The starting design was a 124-residue nanobody modelled against a mostly helical surface of PhoU, the phosphate-specific transport system accessory protein from Verrucomicrobiota. All structures and effects described here came from computational prediction, not measurement, and real binding may differ.

Target sequence: MTEPVHILGNFGNALRDARNTVLRMASIAEQNLEYSVRGLLTRNTDLCNEAIAEEDEVNQLERLIDADSFEILIRFNPVAGDLREVIAGMKVANNIERISDEAQNIARRARKVLKHPEIPEALLIEPVYEKAVSLFRDAMKAYAEGNTELAMSLYERDRDLDEAHSDVIRELSKGMDKESGRVKQMLHLIFMVRSLERVGDHAVNIGEDAVFLADAEDIRHLGHKRAAKRRRKKGSDATPPKTDSDPAV

Starting nanobody: EVQLVESGGGVVQPGGSLRLSCAASGFAVRRAILYWYRQAAGIERELIASINPMGNTNYVDSVKGRFTISRDNSENTMYLQMNSLRAEDTGLYYCTAAPRYEDSRGRLRLGEYWGQGTLVTVSS

Predicted starting complex, target first:
């Protein structure tokens, strides 16, 4: 048996469909983030415009997840681990939407920077983006795979992103002191770097949701174990409130 | 040590061509925005051309279609091909570079480096 059998087959399908919608949202949000930064670095306003336009689809998918999750709660009245899975999916979708919204903000700022001759400070965006997108990718991988160790690694890496953000702010401030004619462009870059730091924050939140979901899986397995023990009665099953995982997730 | 060394300047007649070179050491040209500036006598330095790590180029209107900036990553050198030269192109030409790098403590930095300049004279 590769996974637990749900008593209600339609419920299992609904959970799977909701999860697939969350993963699709993440794929679009990651593309929007990439296009917003690549648009800046390659000076391609069409990429920026694409990231802005695709935000509508992310918003629609979030609303679909909310509606489908509400329907699941009403029709199936899930409990314990299944309830936690529905809740985790909605929380992850919300954080994905916030990441995609930050990508839209970056794209709008990038278009304004691109109206002016290139400044070298734009190069500083790339390493901050690489850290932020790495956090987001691994947060989604942790969610998709139930990998709590990967999810826990995000905290230290978010501090590295915060430090990169601070370094870039210092360099941009030096540039403003030297050339007042580029202050508007540098302010746009500052806002873009702040948006990338916020992407990291939302990625960490997704990692926390992944730990919450992994704890939900532990609860479901414990429930099956207890049911199996009751059927055997002379059991080989243990009856522990056995969670080695920290419930504070 | 970071160095930028220009070469290829000289005297040329109007309508002629010159190719300026800027050899870089101490950083990789592929990781920097590279620029050419020129300075005519009694005038402030003017940015005339740039190329970024992605290969995007930009030119001031007065040189568009006549000048071409390029780089050779394997030789760590940038170039300015100047065609259809005019008397107003006379001046001292500087290459500059703005590389992104990490210092010894891992902090993100932006450099600013200038060559010494090479003289271009366009006269009949």
């Amino acid at each position: 048996m590769t996974e637990p059998v749900h008593i209600l087959g339609n419920f299992g399908n609904a959970l799977r469909d909701a999860r697939n919608t969350v993963l699709r949202m993440a794929s679009i949000a990651e593309q929007n983030l990439e296009y917003s930064v690549r648009g800046l670095l390659t000076r391609n306003t069409d990429l920026c415009n694409e990231a802005i336009a695709e935000e509508d689809e992310v918003n629609q998918l979030e609303r679909l997840i909310d509606a489908d999750s509400f329907e699941i709660l009403i029709r199936f009245n899930p409990v314990a681990g299944d309830l936690r899975e529905v809740i985790a999916g909605m929380k992850v979708a919300n954080n994905i939407e916030r990441i995609s919204d930050e990508a839209q903000n970056i794209a709008r700022r990038a278009r304004k920077v691109l109206k002016h001759p290139e400044i070298p400070e734009a190069l500083l965006i790339e390493p901050v983006y690489e850290k932020a997108v790495s956090l987001f990718r691994d947060a989604m991988k942790a969610y998709a795979e139930g990998n709590t160790e990967l999810a826990m690694s995000l905290y230290e890496r978010d501090r590295d992103l915060d430090e990169a953000h601070s370094d870039v702010i210092r360099e941009l401030s030096k540039g403003m002191d030297k050339e007042s004619g580029r202050v508007k462009q540098m302010l746009h870059l500052i806002f873009m770097v702040r948006s990338l730091e916020r992407v990291g924050d939302h990625a960490v939140n997704i990692g926390e949701d992944a730990v919450f979901l992994a704890d939900a899986e532990d609860i479901r397995h414990l429930g099956h174990k207890r049911a199996a023990k009751r059927r055997r009665k002379k059991g080989s099953d243990a009856t522990p409130p056995k969670t080695d995982s920290d419930p504070a997730v | 040590e970071v160095q930028l060394v220009e070469s290829g300047g000289g005297v040329v007649q109007p309508g002629g061509s010159l190719r300026l070179s800027c050899a870089a050491s101490g950083f990789a040209v592929r990781r920097a925005i590279l620029y050419w500036y020129r300075q005519a006598a009694g005038i402030e330095r003017e940015l005339i051309a740039s190329i970024n790590p992605m290969g995007n180029t930009n030119y001031v209107d007065s040189v568009k279609g006549r000048f071409t900036i390029s780089r050779d990553n394997s030789e760590n050198t940038m170039y300015l091909q100047m065609n259809s030269l005019r008397a107003e192109d006379t001046g001292l030409y500087y290459c500059t570079a703005a590389p992104r790098y990490e210092d010894s403590r891992g902090r993100l930095r932006l450099g600013e480096y200038w060559g010494q300049g090479t003289l271009v004279t366009v006269s009949s």

Residues are numbered sequentially along each chain, not by an antibody scheme. The binder's Ile33, Pro53, Ala98 and Leu110 gathered around the target's Pro120, Leu123 and Leu124. To one side, CDR2 reached target Leu41, Thr42 and Glu118. To the other, CDR3 lay along a helix, making backbone hydrogen bonds to target Asp167 and Glu171. Each variant was compared with the reference, meaning the best design up to that point.

The first variant changed Arg100 to Ala in CDR3. The arginine had lain against target Leu123, Leu124 and Pro127, with a hydrogen bond to the Leu123 backbone and a salt bridge to Glu126. The substitution strengthened predicted binding, and this variant became the reference. Alanine touched only Leu123, while binder Arg107 gained a salt bridge to target Asp167. A small side chain may have let the loop settle better, outweighing the lost polar contacts.

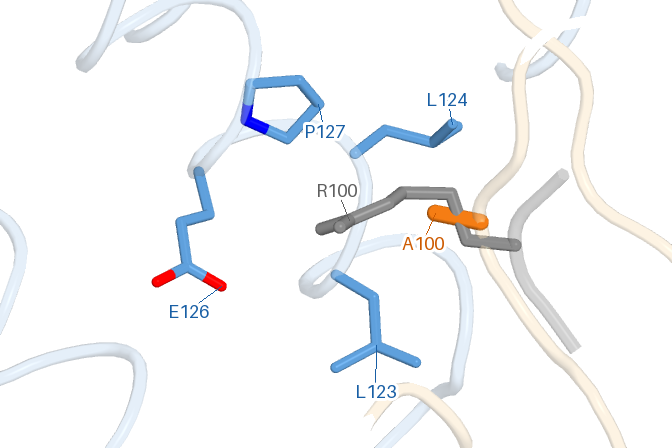
Arg100 to Ala beside target Leu123, Leu124, Glu126 and Pro127, with the old side chain gray, the new one orange and target residues blue. In every panel, a dashed line is a polar contact in that particular model; some don't hold up in repeat predictions, and the text doesn't count them.

The next variant combined Asn56 to Trp in CDR2 with Arg107 to Gln in CDR3. Asn56 had hydrogen-bonded to the backbone of target Thr42, and Arg107 had paired with target Asp167, close to the like charge of Arg170. This variant's modelled grip was far looser than before. It could not be placed reliably on the target. Either tryptophan's bulk or the lost salt bridge could have been responsible.

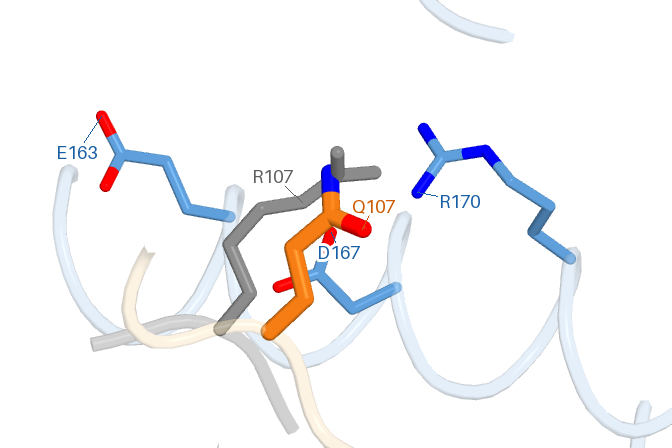
Arg107 to Gln beside target Glu163, Asp167 and Arg170.

Leu108 to Met altered a CDR3 residue that rested on target Pro127, Ala164 and Asp167 and hydrogen-bonded to Asp167 through its backbone. Once methionine was introduced, the predicted interaction weakened sharply. No dependable binding position emerged. Both residues are hydrophobic, so leucine's branched shape probably mattered.

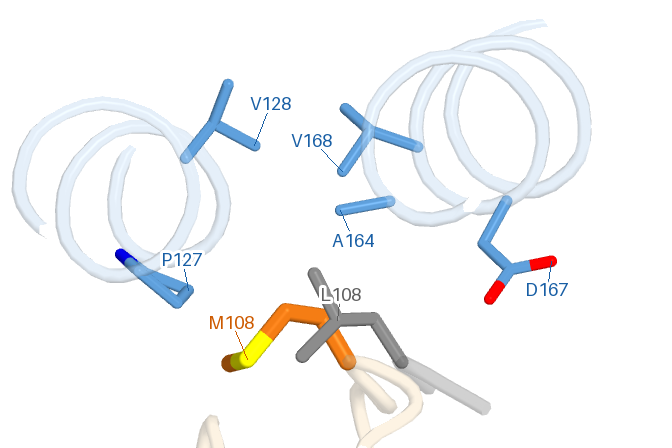
Leu108 to Met, overlaid on the reference pose, near target Pro127, Ala164 and Asp167.

In CDR1, Ile33 to Tyr replaced a side chain seated against target Glu118, Pro120 and Leu123. The substitution weakened computed binding. Tyrosine kept those contacts and added a hydrogen bond to Glu118, while binder Arg31 gained a salt bridge to target Glu126 and binder Arg109 met target Glu171. However, binder Met54, Asn56 and Arg107 lost, respectively, their packing with target Leu41, hydrogen bond to Thr42 and salt bridge to Asp167. The larger ring may have shifted the binder at the expense of both flanks.

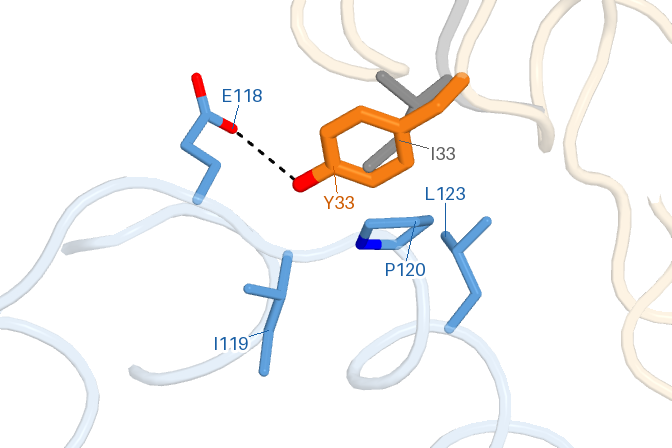
Ile33 to Tyr beside target Glu118, Ile119, Pro120 and Leu123.

Ile33 to Phe replaced the same isoleucine, again opposite target Glu118, Pro120 and Leu123. The variant's predicted grip was far looser than the reference's, and its placement was uncertain. Phenylalanine presumably brought tyrosine's bulk without the hydroxyl that had partly compensated for it.

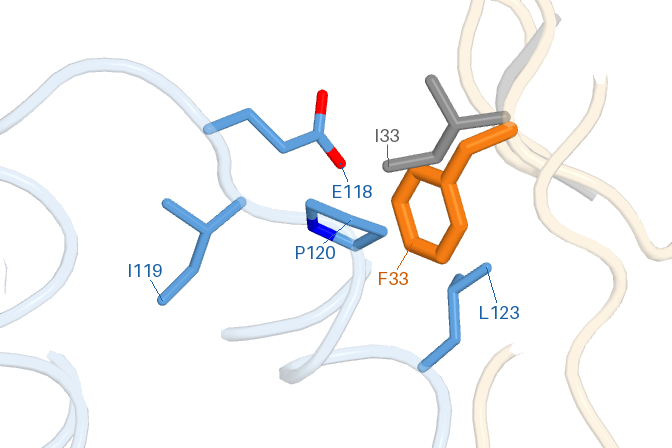
Ile33 to Phe, overlaid on the reference pose, near target Glu118, Pro120 and Leu123.

Arg31 to Asn changed a CDR1 residue that only grazed target Leu123. With asparagine in place, the modelled interaction weakened greatly, leaving no well-defined complex. So slight a contact did not explain the loss, though the arginine may have supported the loop's shape or favored the acidic surface nearby.

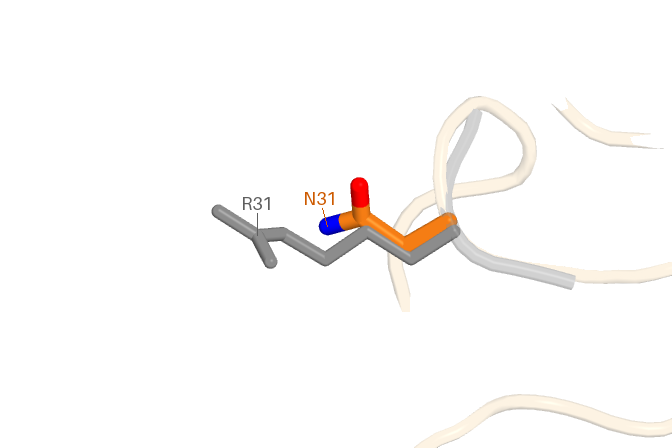
Arg31 to Asn, overlaid on the reference pose, with no target residue close enough to draw.

Another variant paired Ala32 to Val in CDR1 with Leu108 to His in CDR3. Ala32 had scarcely reached target Leu123, whereas Leu108 sat against target Pro127, Ala164 and Asp167. Together the substitutions severely weakened predicted binding, and no trustworthy arrangement was found. A polar ring may have suited the leucine's site poorly, or valine may have crowded CDR1, but the two effects could not be separated.

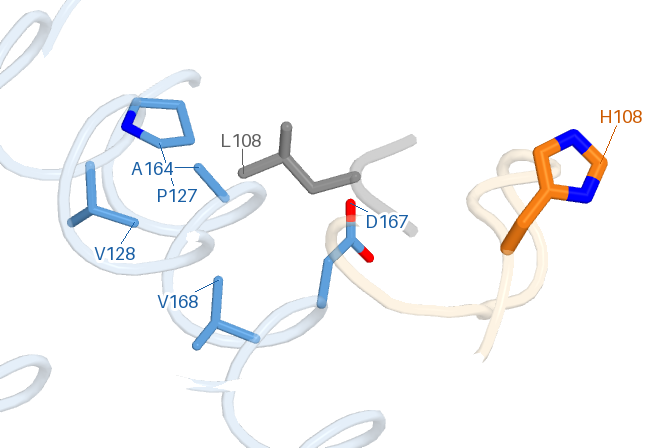
Leu108 to His, overlaid on the reference pose, near target Pro127, Val128, Ala164, Asp167 and Val168.

Leu108 to Ser, made alone, shortened the side chain lying on target Pro127, Ala164 and Asp167. This variant's computed hold was much looser, with no settled position on the target. Serine was probably too small and polar to fill the space between the helices, consistent with a site that needed leucine's shape as well as its hydrophobicity.

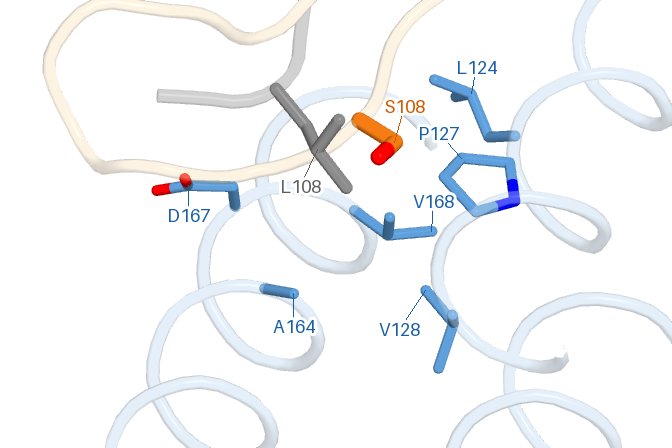
Leu108 to Ser, overlaid on the reference pose, near target Leu124, Pro127, Ala164 and Asp167.

Ala100 to Phe returned to the CDR3 position where alanine touched target Leu123. Once the ring was introduced, the predicted interaction weakened drastically, and the new contacts could not be assigned. Alanine had now outranked both arginine and phenylalanine, which suggested that room here was limited.

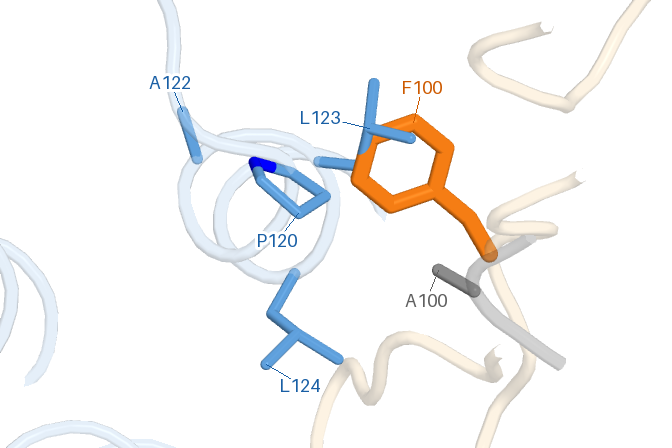
Ala100 to Phe, overlaid on the reference pose, near target Pro120, Ala122, Leu123 and Leu124.

Ala32 to Tyr enlarged a CDR1 residue in marginal contact with target Leu123. The substitution greatly weakened modelled binding and gave no reliable complex. The alanine's contacts offered little explanation, but a large ring might have distorted the loop that presented the neighboring Ile33.

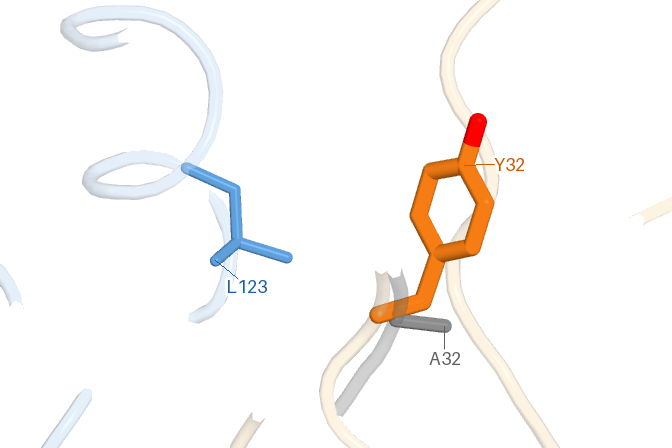
Ala32 to Tyr, overlaid on the reference pose, near target Leu123.

Arg107 to Tyr exchanged the CDR3 side chain that lay against target Asp167 and formed a salt bridge with it. The variant's expected grip was far looser than before, and its orientation was unresolved. Both variants lacking this arginine had fared badly, suggesting that its positive charge was useful despite the nearby target Arg170.

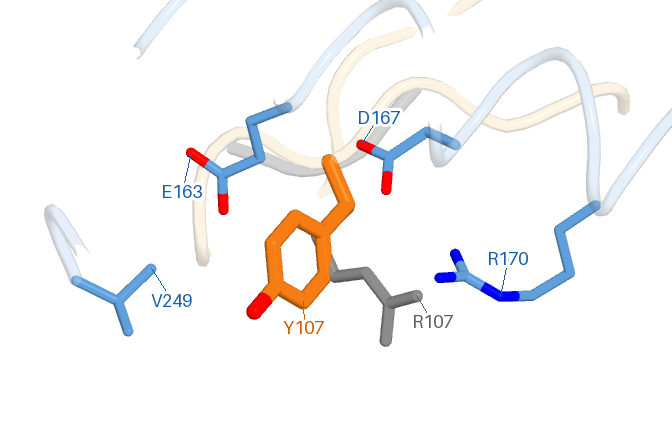
Arg107 to Tyr beside target Glu163, Asp167 and Arg170.

Arg31 to Tyr revisited the CDR1 residue that just brushed target Leu123. With tyrosine there, the computed interaction weakened steeply, and the binder found no convincing seat. Neither a small amide nor an aromatic ring had stood in for arginine, pointing to a role for charge or loop shape that the direct contacts did not reveal.

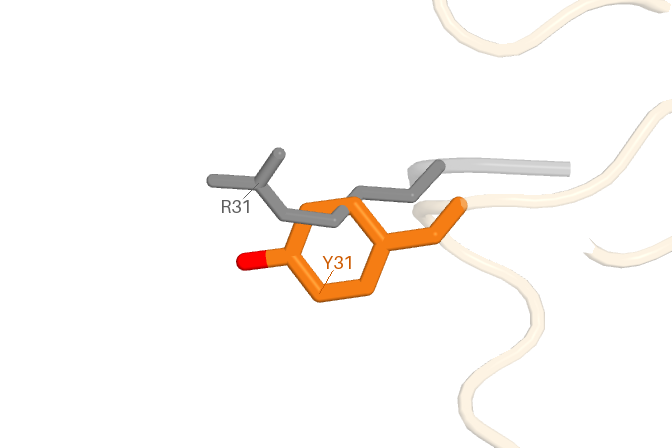
Arg31 to Tyr, with no target residue near enough to be shown.

Glu102 to Phe and Gly106 to Lys were made together in CDR3. Glu102 had made only glancing contact with target Lys131, and Gly106 had no consistent partner. The pair strengthened predicted binding, and both joined Ala100 in the new reference. Phe102 lay against target Pro127 and Lys131, Lys106 had no steady contact, and binder Arg107 now also touched target Glu163. The ring may have added useful nonpolar packing, while lysine may have altered the loop's shape or charge, so neither could be credited alone.

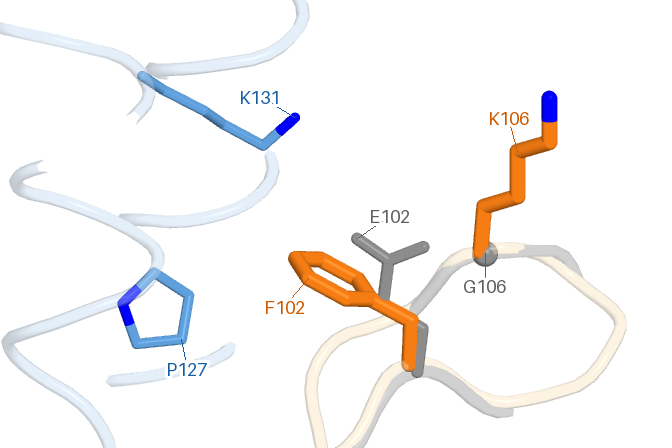
Glu102 to Phe and Gly106 to Lys, shown with target Pro127 and Lys131.

Met54 to Tyr changed the CDR2 residue resting on target Leu41 and Thr42. This variant's modelled grip was tighter than before, and it became the reference. Tyrosine kept both contacts and added a hydrogen bond to target Glu126, while binder Asn52 regained a hydrogen bond to the target's Leu41 backbone. The ring probably preserved methionine's packing while carrying a hydroxyl within reach of the carboxylate.

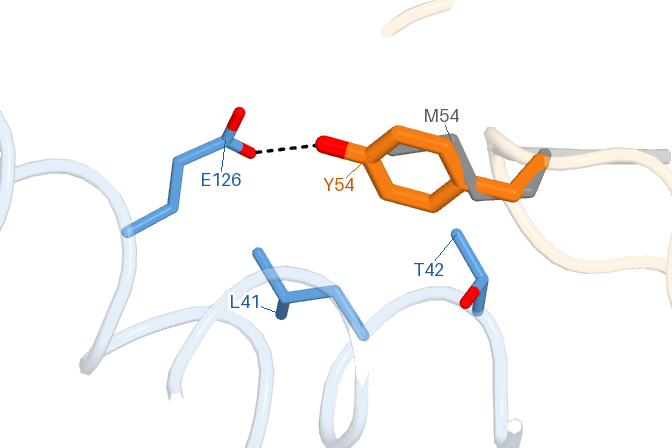
Met54 to Tyr beside target Leu41, Thr42 and Glu126.

That variant was the best overall, carrying Met54 to Tyr, Arg100 to Ala, Glu102 to Phe and Gly106 to Lys. Its predicted binding was far better than the starting design's, and its interface was modelled with confidence.

Final nanobody: EVQLVESGGGVVQPGGSLRLSCAASGFAVRRAILYWYRQAAGIERELIASINPYGNTNYVDSVKGRFTISRDNSENTMYLQMNSLRAEDTGLYYCTAAPAYFDSRKRLRLGEYWGQGTLVTVSS

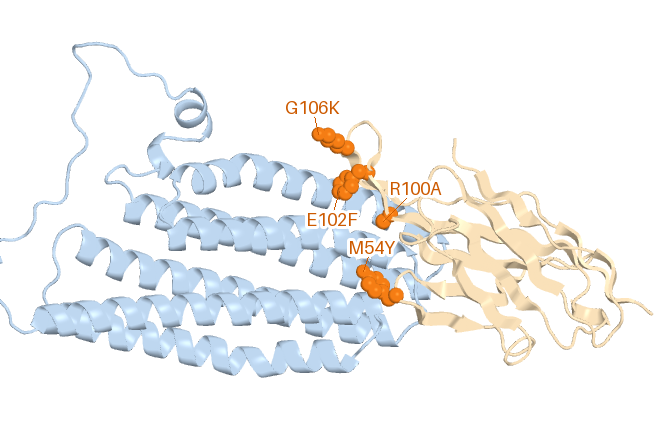
The whole final complex, with the target pale blue, the binder pale orange and the side chains that differ from the start as orange spheres.

The predictions favored a binder that covered the target's Pro120, Leu123, Leu124 and Pro127 with closely fitting nonpolar side chains: isoleucine at binder position 33, a small alanine at 100 and leucine at 108. Binder Pro53, Ala98 and Leu110 completed this patch but were never varied, nor was Asn52, which hydrogen-bonded to target Leu41 and Glu118. Around that center, the predictions favored tyrosine at 54 for packing and a hydrogen bond, arginine at 107 facing target Glu163 and Asp167, and Phe102 together with Lys106. They disfavored aromatic rings at binder positions 32, 33 and 100, and every replacement tried for Arg31, Arg107 or Leu108, even one as mild as leucine to methionine.